# Shaping a nanobody against a phage repressor protein

Our target is a phage repressor protein: MVVNTQKLKGKIVEKNTTQENVAKLCGMDRTTFYRKMKKGGDDFTIGEIHSMVSGIPLTKDEAMEIFF

Our starting nanobody, numbered sequentially rather than by an antibody scheme: EVQLVESGGGLVQAGDSLRLSCTASGRTDFPPAVAWFRQAPGKEREFVSVILLFVDLTDYADSVRGRFSISADSAKNTVYLQMNSLKPEDTAVYYCAVGGKGKLRSLYIPEKYDHWGQGTQVTVSS

Modelled complex:
Amino acid sequence: MVVNTQKLKGKIVEKNTTQENVAKLCGMDRTTFYRKMKKGGDDFTIGEIHSMVSGIPLTKDEAMEIFF
Amino acid sequence: EVQLVESGGGLVQAGDSLRLSCTASGRTDFPPAVAWFRQAPGKEREFVSVILLFVDLTDYADSVRGRFSISADSAKNTVYLQMNSLKPEDTAVYYCAVGGKGKLRSLYIPEKYDHWGQGTQVTVSS
């Protein structure tokens, strides 16, 4: 199982936001968010995934493609 | 503390369907992740399916993808595993397990789940 971090980055741009703003949604600083993205994204917690799905926002189909 | 009760197992023929249920009780806080694992005789416990309840995201082991479907009824504190097109190799004890604060990669690792049901036997004859 590999998180599609490139698709996540693309959705962040498409929804007119930034990785820094998404990090804030998840309750983390931008450095921590970048590190988790650099490590491939499977270090995100379930709560952080919930924050991204609701706050960016992502549709269920988009979230499935990114995280599963 | 959460308690889990599985039900719905039984003896069926190849090609049949079964629906397993996992009902959680105890506290009002349902853990965010609920998974099904199975263990066949002489084999290690293996991942079957998981649901992330808050966001309704699901995943499946390759061996069951397209045949099994996991869902939840939050009003009843119950998670279901619909098993279609059953094969003899699906014969196993099926366990539900709950966790919720782990990382995404931990969803597939039995040792990362905190609470387990006692299991329900599924036997598929040819």

Every structure and effect on binding here comes from computation, not experiment.

## Round 1

We begin with L52R, L57R, L104A and Y108W, and the modelled interaction gets much weaker than for the starting design, our reference. There, all three leucines touch the target's F68, and Y108 meets its M1. The variant cannot be placed reliably, but charging or shortening those leucines plausibly spoils a hydrophobic cluster.

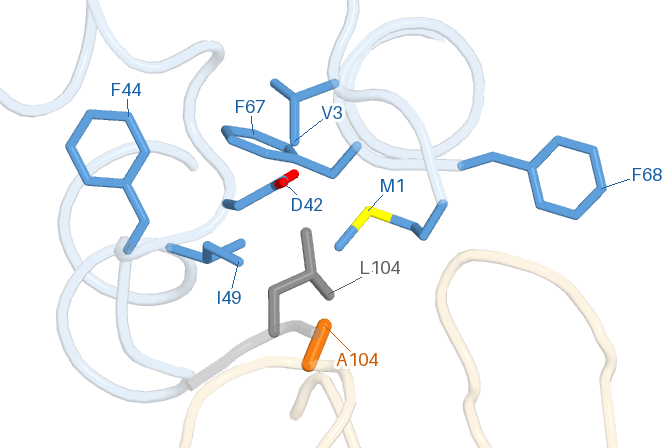
L104A, with the old side chain gray, the new one orange, and target residues including I49, F67 and F68 blue. Dashes in these pictures mark polar contacts in a single prediction; the text goes by what most predictions agree on, which may be fewer bonds.

## Round 2

With L57P and R105Y, the modelled interaction weakens sharply. The reference's L57 lies against target K60, A63, M64 and F68, while its R105 forms salt bridges with target D42 and D43. No dependable structure emerges; proline may distort CDR2, and tyrosine cannot replace arginine's charge.

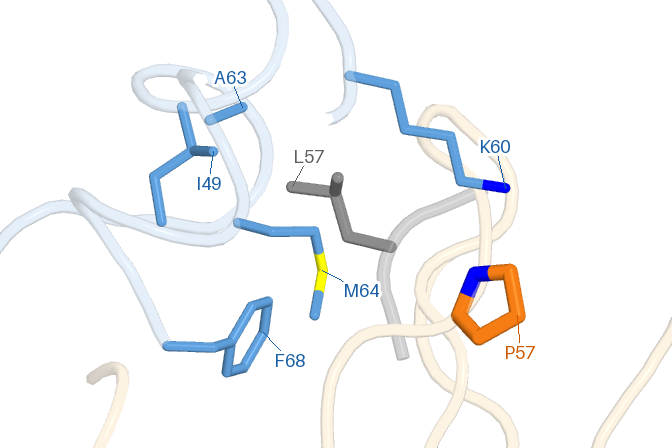
L57P, overlaid on the reference pose, near target K60, A63, M64 and F68.

## Round 3

Next come L52V, V55S, K103E and L107A, which leave the modelled interaction far weaker. Originally, both leucines contact target I46 and F68, V55 meets target H50 and V53, and K103 pairs with target D43. The new arrangement is uncertain, so we can only suspect poorer packing and repulsion between acids.

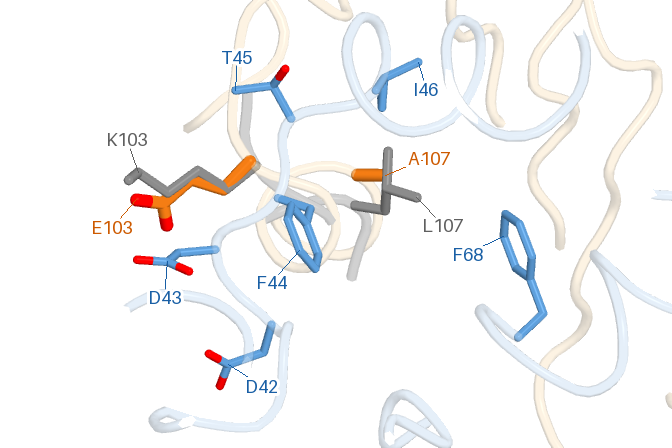
K103E and L107A with target D43, I46 and F68.

## Round 4

G102N and L104E weaken the modelled interaction greatly. In the reference, these CDR3 positions make backbone hydrogen bonds to target I46 and F44, respectively. Binder L104 also nestles against target I49, F67 and F68, probably poor company for a carboxylate, though we have no trustworthy pose to check.

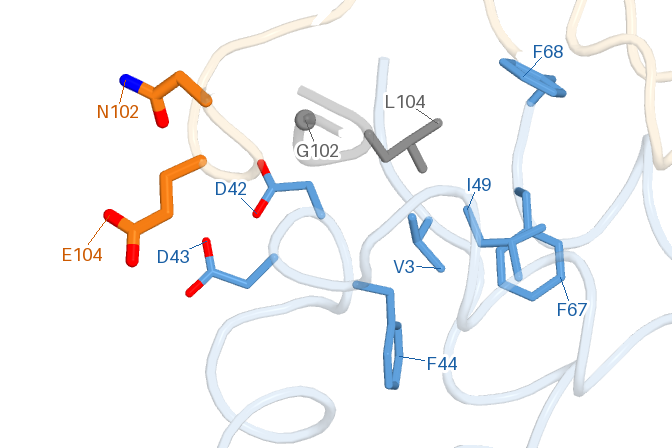
G102N and L104E, superimposed on the reference pose, near target F44, I49 and F67.

## Round 5

Now take F54I, D56L, L104A and L107I: the modelled interaction becomes much weaker. The reference's F54 rests on target H50, and its D56 pairs with target K60. That charge is removed and L104 is shortened again, but without a credible structure we cannot divide the blame.

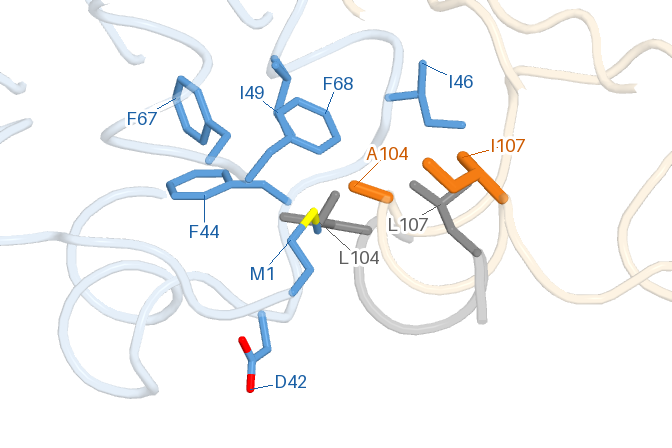
L104A and L107I among target I46, I49, F67 and F68.

## Round 6

Pairing F54H with L104D gives a far weaker modelled interaction. Histidine keeps a ring at the position that faced target H50, whereas aspartate brings charge where leucine met mostly oily neighbours. The latter looks more damaging, although the binder's placement is unresolved.

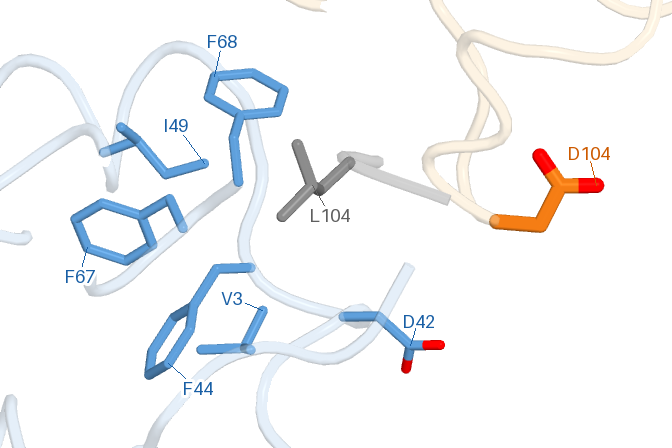
L104D, laid onto the reference pose, beside target I49, F67 and F68.

## Round 7

With K103R and Y108H, the modelled interaction gets stronger. Arginine keeps the salt bridge to target D43, adds a hydrogen bond to its backbone and reaches target T45. Its broad guanidinium group may offer enough to offset the like charge of target K36 nearby.

Binder H108 still touches target M1, now joined by binder L107, so either change could contribute. Both enter the new reference.

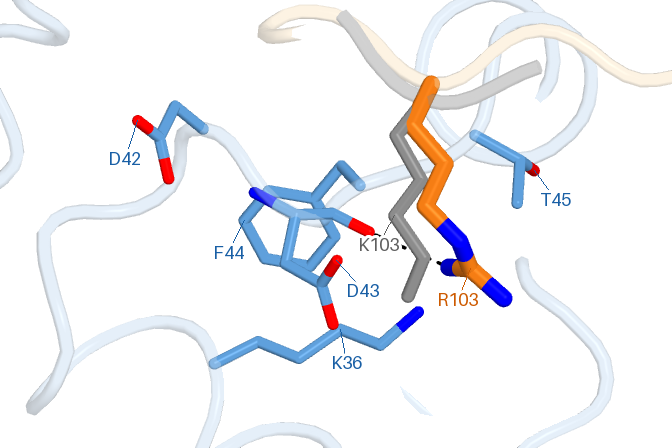
K103R with target K36, D43 and T45.

## Round 8

Turning to V55I and D56W, we find the modelled interaction weaker. The binder shifts, and its residue 55 leaves target H50 and V53 for K60 and F68. Tryptophan only grazes target K60, where aspartate made a salt bridge, and binder D59 loses target F68. We keep neither change.

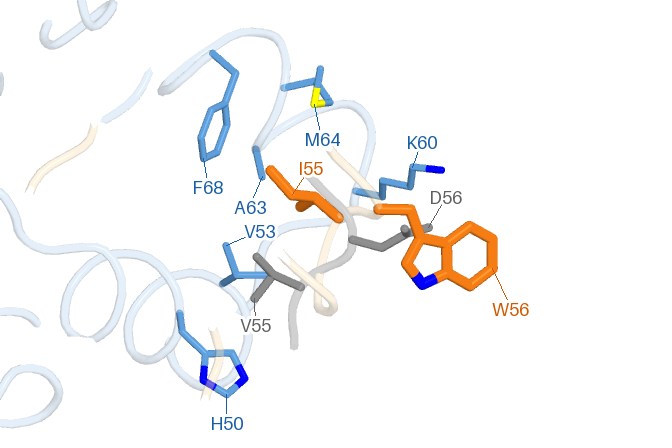
V55I and D56W near target H50, V53, K60 and F68.

## Round 9

After L104G and R105I, the modelled interaction is much weaker. Glycine has no side chain to fill leucine's hydrophobic site, and isoleucine cannot pair with target D43. The backbone hydrogen bonds to target F44 and D42 vanish too, and the binder moves, suggesting that this stretch anchors it.

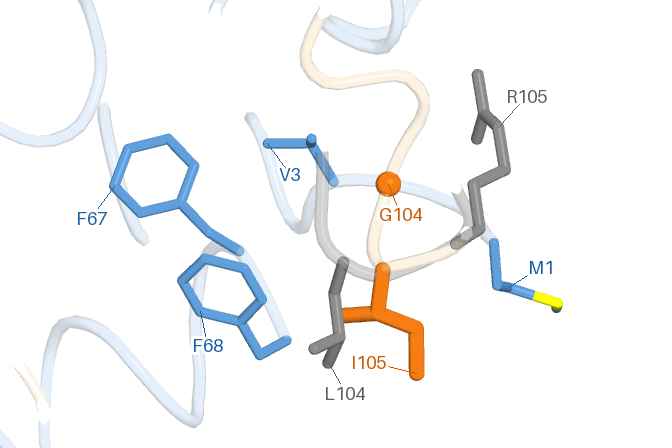
L104G and R105I near target M1, F67 and F68, with the old binder laid onto the new pose.

## Round 10

G102L and H108Y strengthen the modelled interaction. Leucine preserves the backbone hydrogen bond to target I46, and the restored tyrosine still meets target M1, which binder L107 releases. These contacts do not explain the gain. The reference becomes the starting sequence plus G102L and K103R.

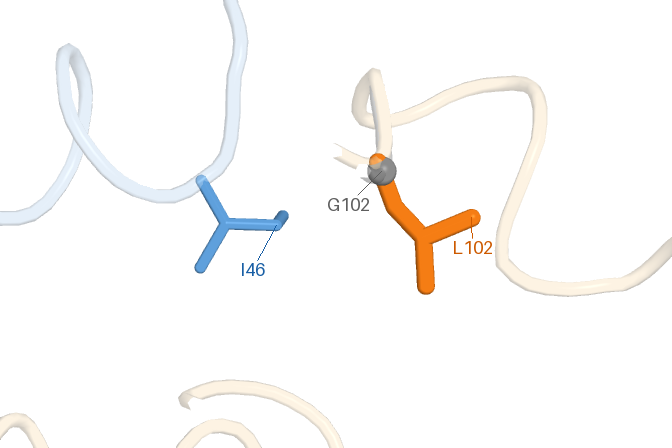
G102L beside target I46.

## Round 11

Combining L104H and R105T makes the modelled interaction far weaker. In a shifted pose, the more polar histidine retains target M1, D42 and F68 but loses I49, F67 and the hydrogen bond to F44. Threonine, short and neutral, makes no lasting contact where arginine engaged the target's aspartates.

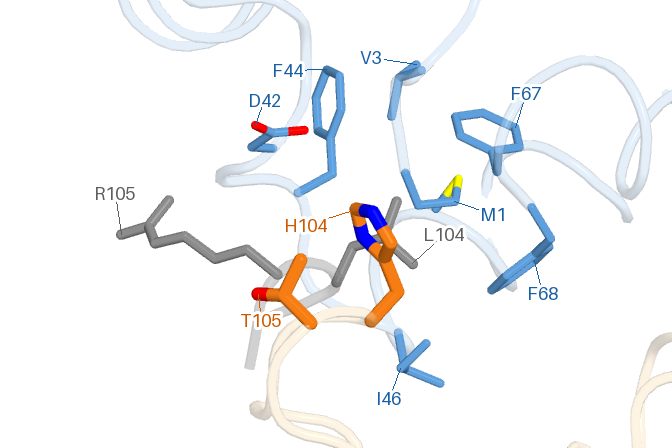
L104H and R105T with target M1, D42, F67 and F68.

## Round 12

We try L104I with L107D, and the modelled interaction weakens drastically. As the binder repositions, isoleucine holds target I49 and the F44 backbone but loses F67 and F68, so shape may matter alongside hydrophobicity. Aspartate gives up target I46 and F68, nonpolar partners unlikely to welcome a charge.

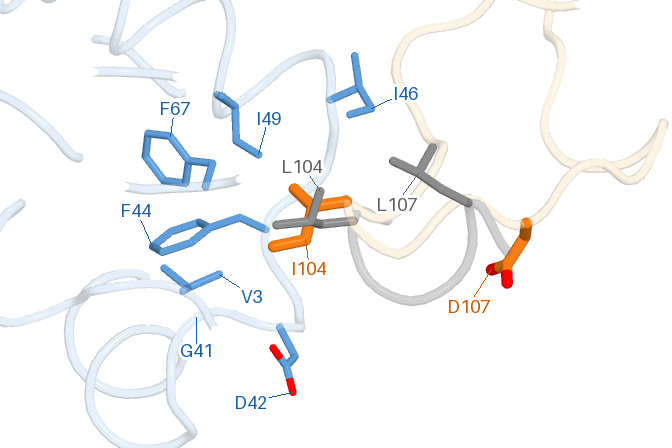
L104I and L107D near target V3, F44, I46 and I49.

## Round 13

For P32A and Y108H, the modelled interaction comes out much weaker. Alanine settles against target I46 and H50, where proline only brushed I46. Yet the pose changes: binder H108 loses target M1, and binder V55 loses target H50 and V53. Histidine was tolerated in round 7, so losing proline's rigidity in CDR1 is a reasonable, unproven suspect.

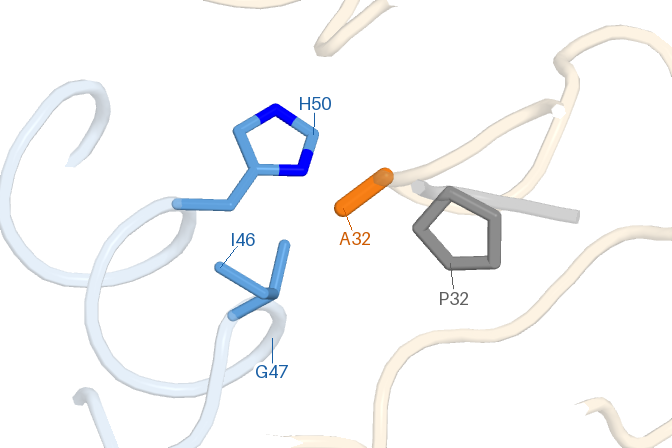
P32A beside target I46, G47 and H50.

## Round 14

L107F and Y108S produce a much weaker modelled interaction. Phenylalanine keeps target I46 but not F68, and little serine no longer holds target M1. Binder V55 again loses its partners. A larger hydrophobic side chain, it seems, need not cover more of the target.

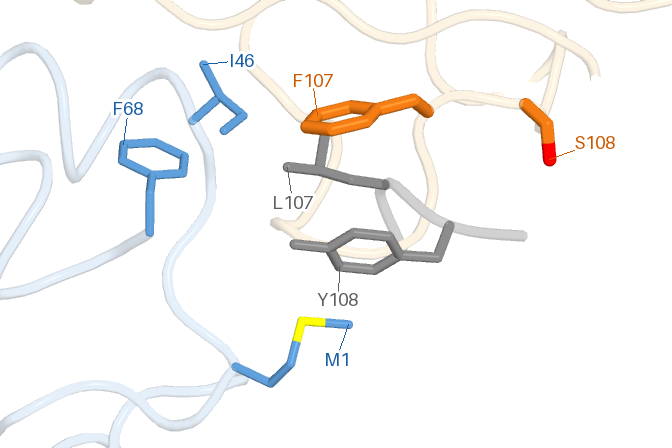
L107F and Y108S with target M1, I46 and F68.

## Round 15

Under L52Y and Y108G, the modelled interaction gets far weaker. The new tyrosine touches target I46 and F68, as leucine did, while glycine abandons target M1. The binder shifts, pulling its V55 off target H50 and V53. Added bulk, lost packing or both could be responsible.

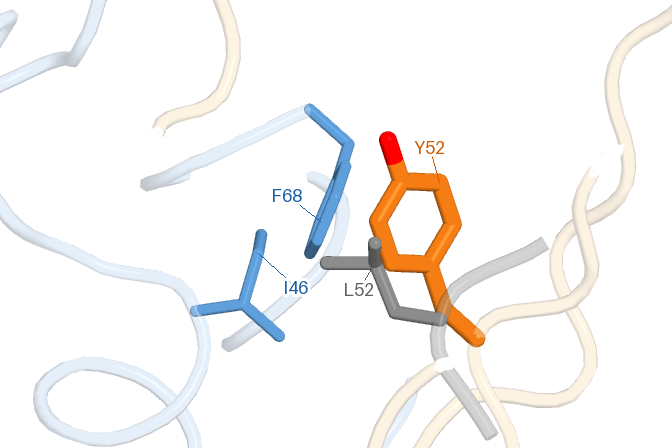
L52Y next to target I46 and F68.

## Round 16

With A33V, F54K, V55Y and D56G, the modelled interaction grows stronger. Valine reaches target I46, which alanine did not steadily touch. Lysine keeps the contact with target H50, and tyrosine those with H50 and V53. Glycine trades the salt bridge with target K60 for a hydrogen bond from its own backbone.

Extra packing and a more adaptable loop may help, but no change is isolated. All four carry forward.

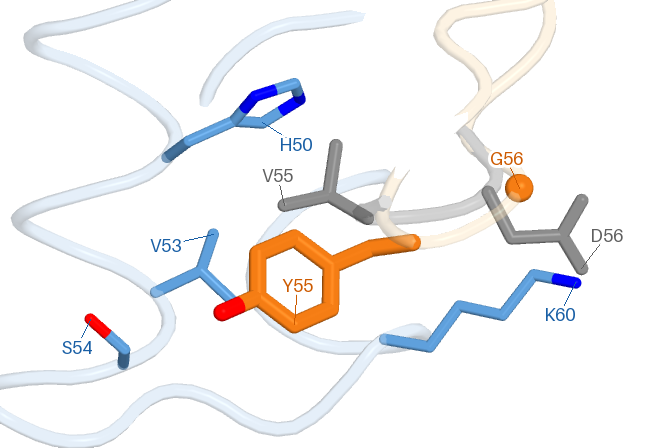
V55Y and D56G near target H50, V53, S54 and K60.

## What this target wants

Round 16 gives our best design, predicted to interact far more strongly than the start. It carries A33V, F54K, V55Y, D56G, G102L and K103R: EVQLVESGGGLVQAGDSLRLSCTASGRTDFPPVVAWFRQAPGKEREFVSVILLKYGLTDYADSVRGRFSISADSAKNTVYLQMNSLKPEDTAVYYCAVGGKLRLRSLYIPEKYDHWGQGTQVTVSS

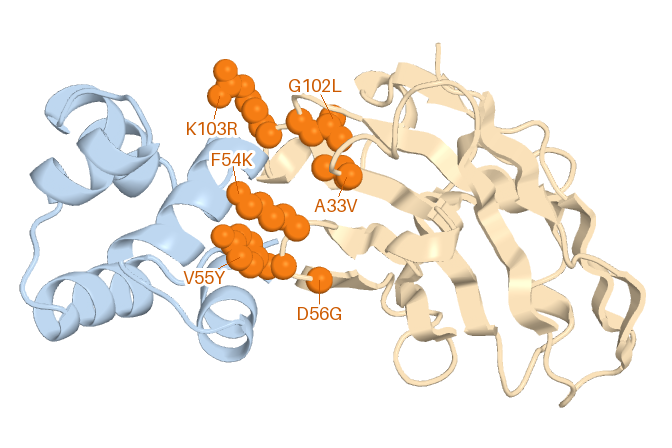
The final complex, target pale blue and binder pale orange, with side chains that differ from the start as orange spheres.

So what should we take away? First, the predictions favor leucines at binder positions 52, 57, 104 and 107, gathered around target F68 and extending to I46, I49, M64 and F67. Every variant replacing one fares much worse, though always alongside other changes.

Second, they favor arginines at binder 103 and 105, facing the target's acidic D42 and D43, with backbone hydrogen bonds from binder 102, 104 and 105 holding CDR3 in place.

Third, there is more freedom around this core. The favored binder combination puts V33 on target I46, K54 and Y55 on target H50, G56 by target K60, and an aromatic ring at 108 on target M1.

The predictions argue against charging, shrinking or reshaping the leucines, removing the positive charges, or stripping the ring from binder 108. And new contacts deserve caution when they come with binder 55 leaving target H50 and V53.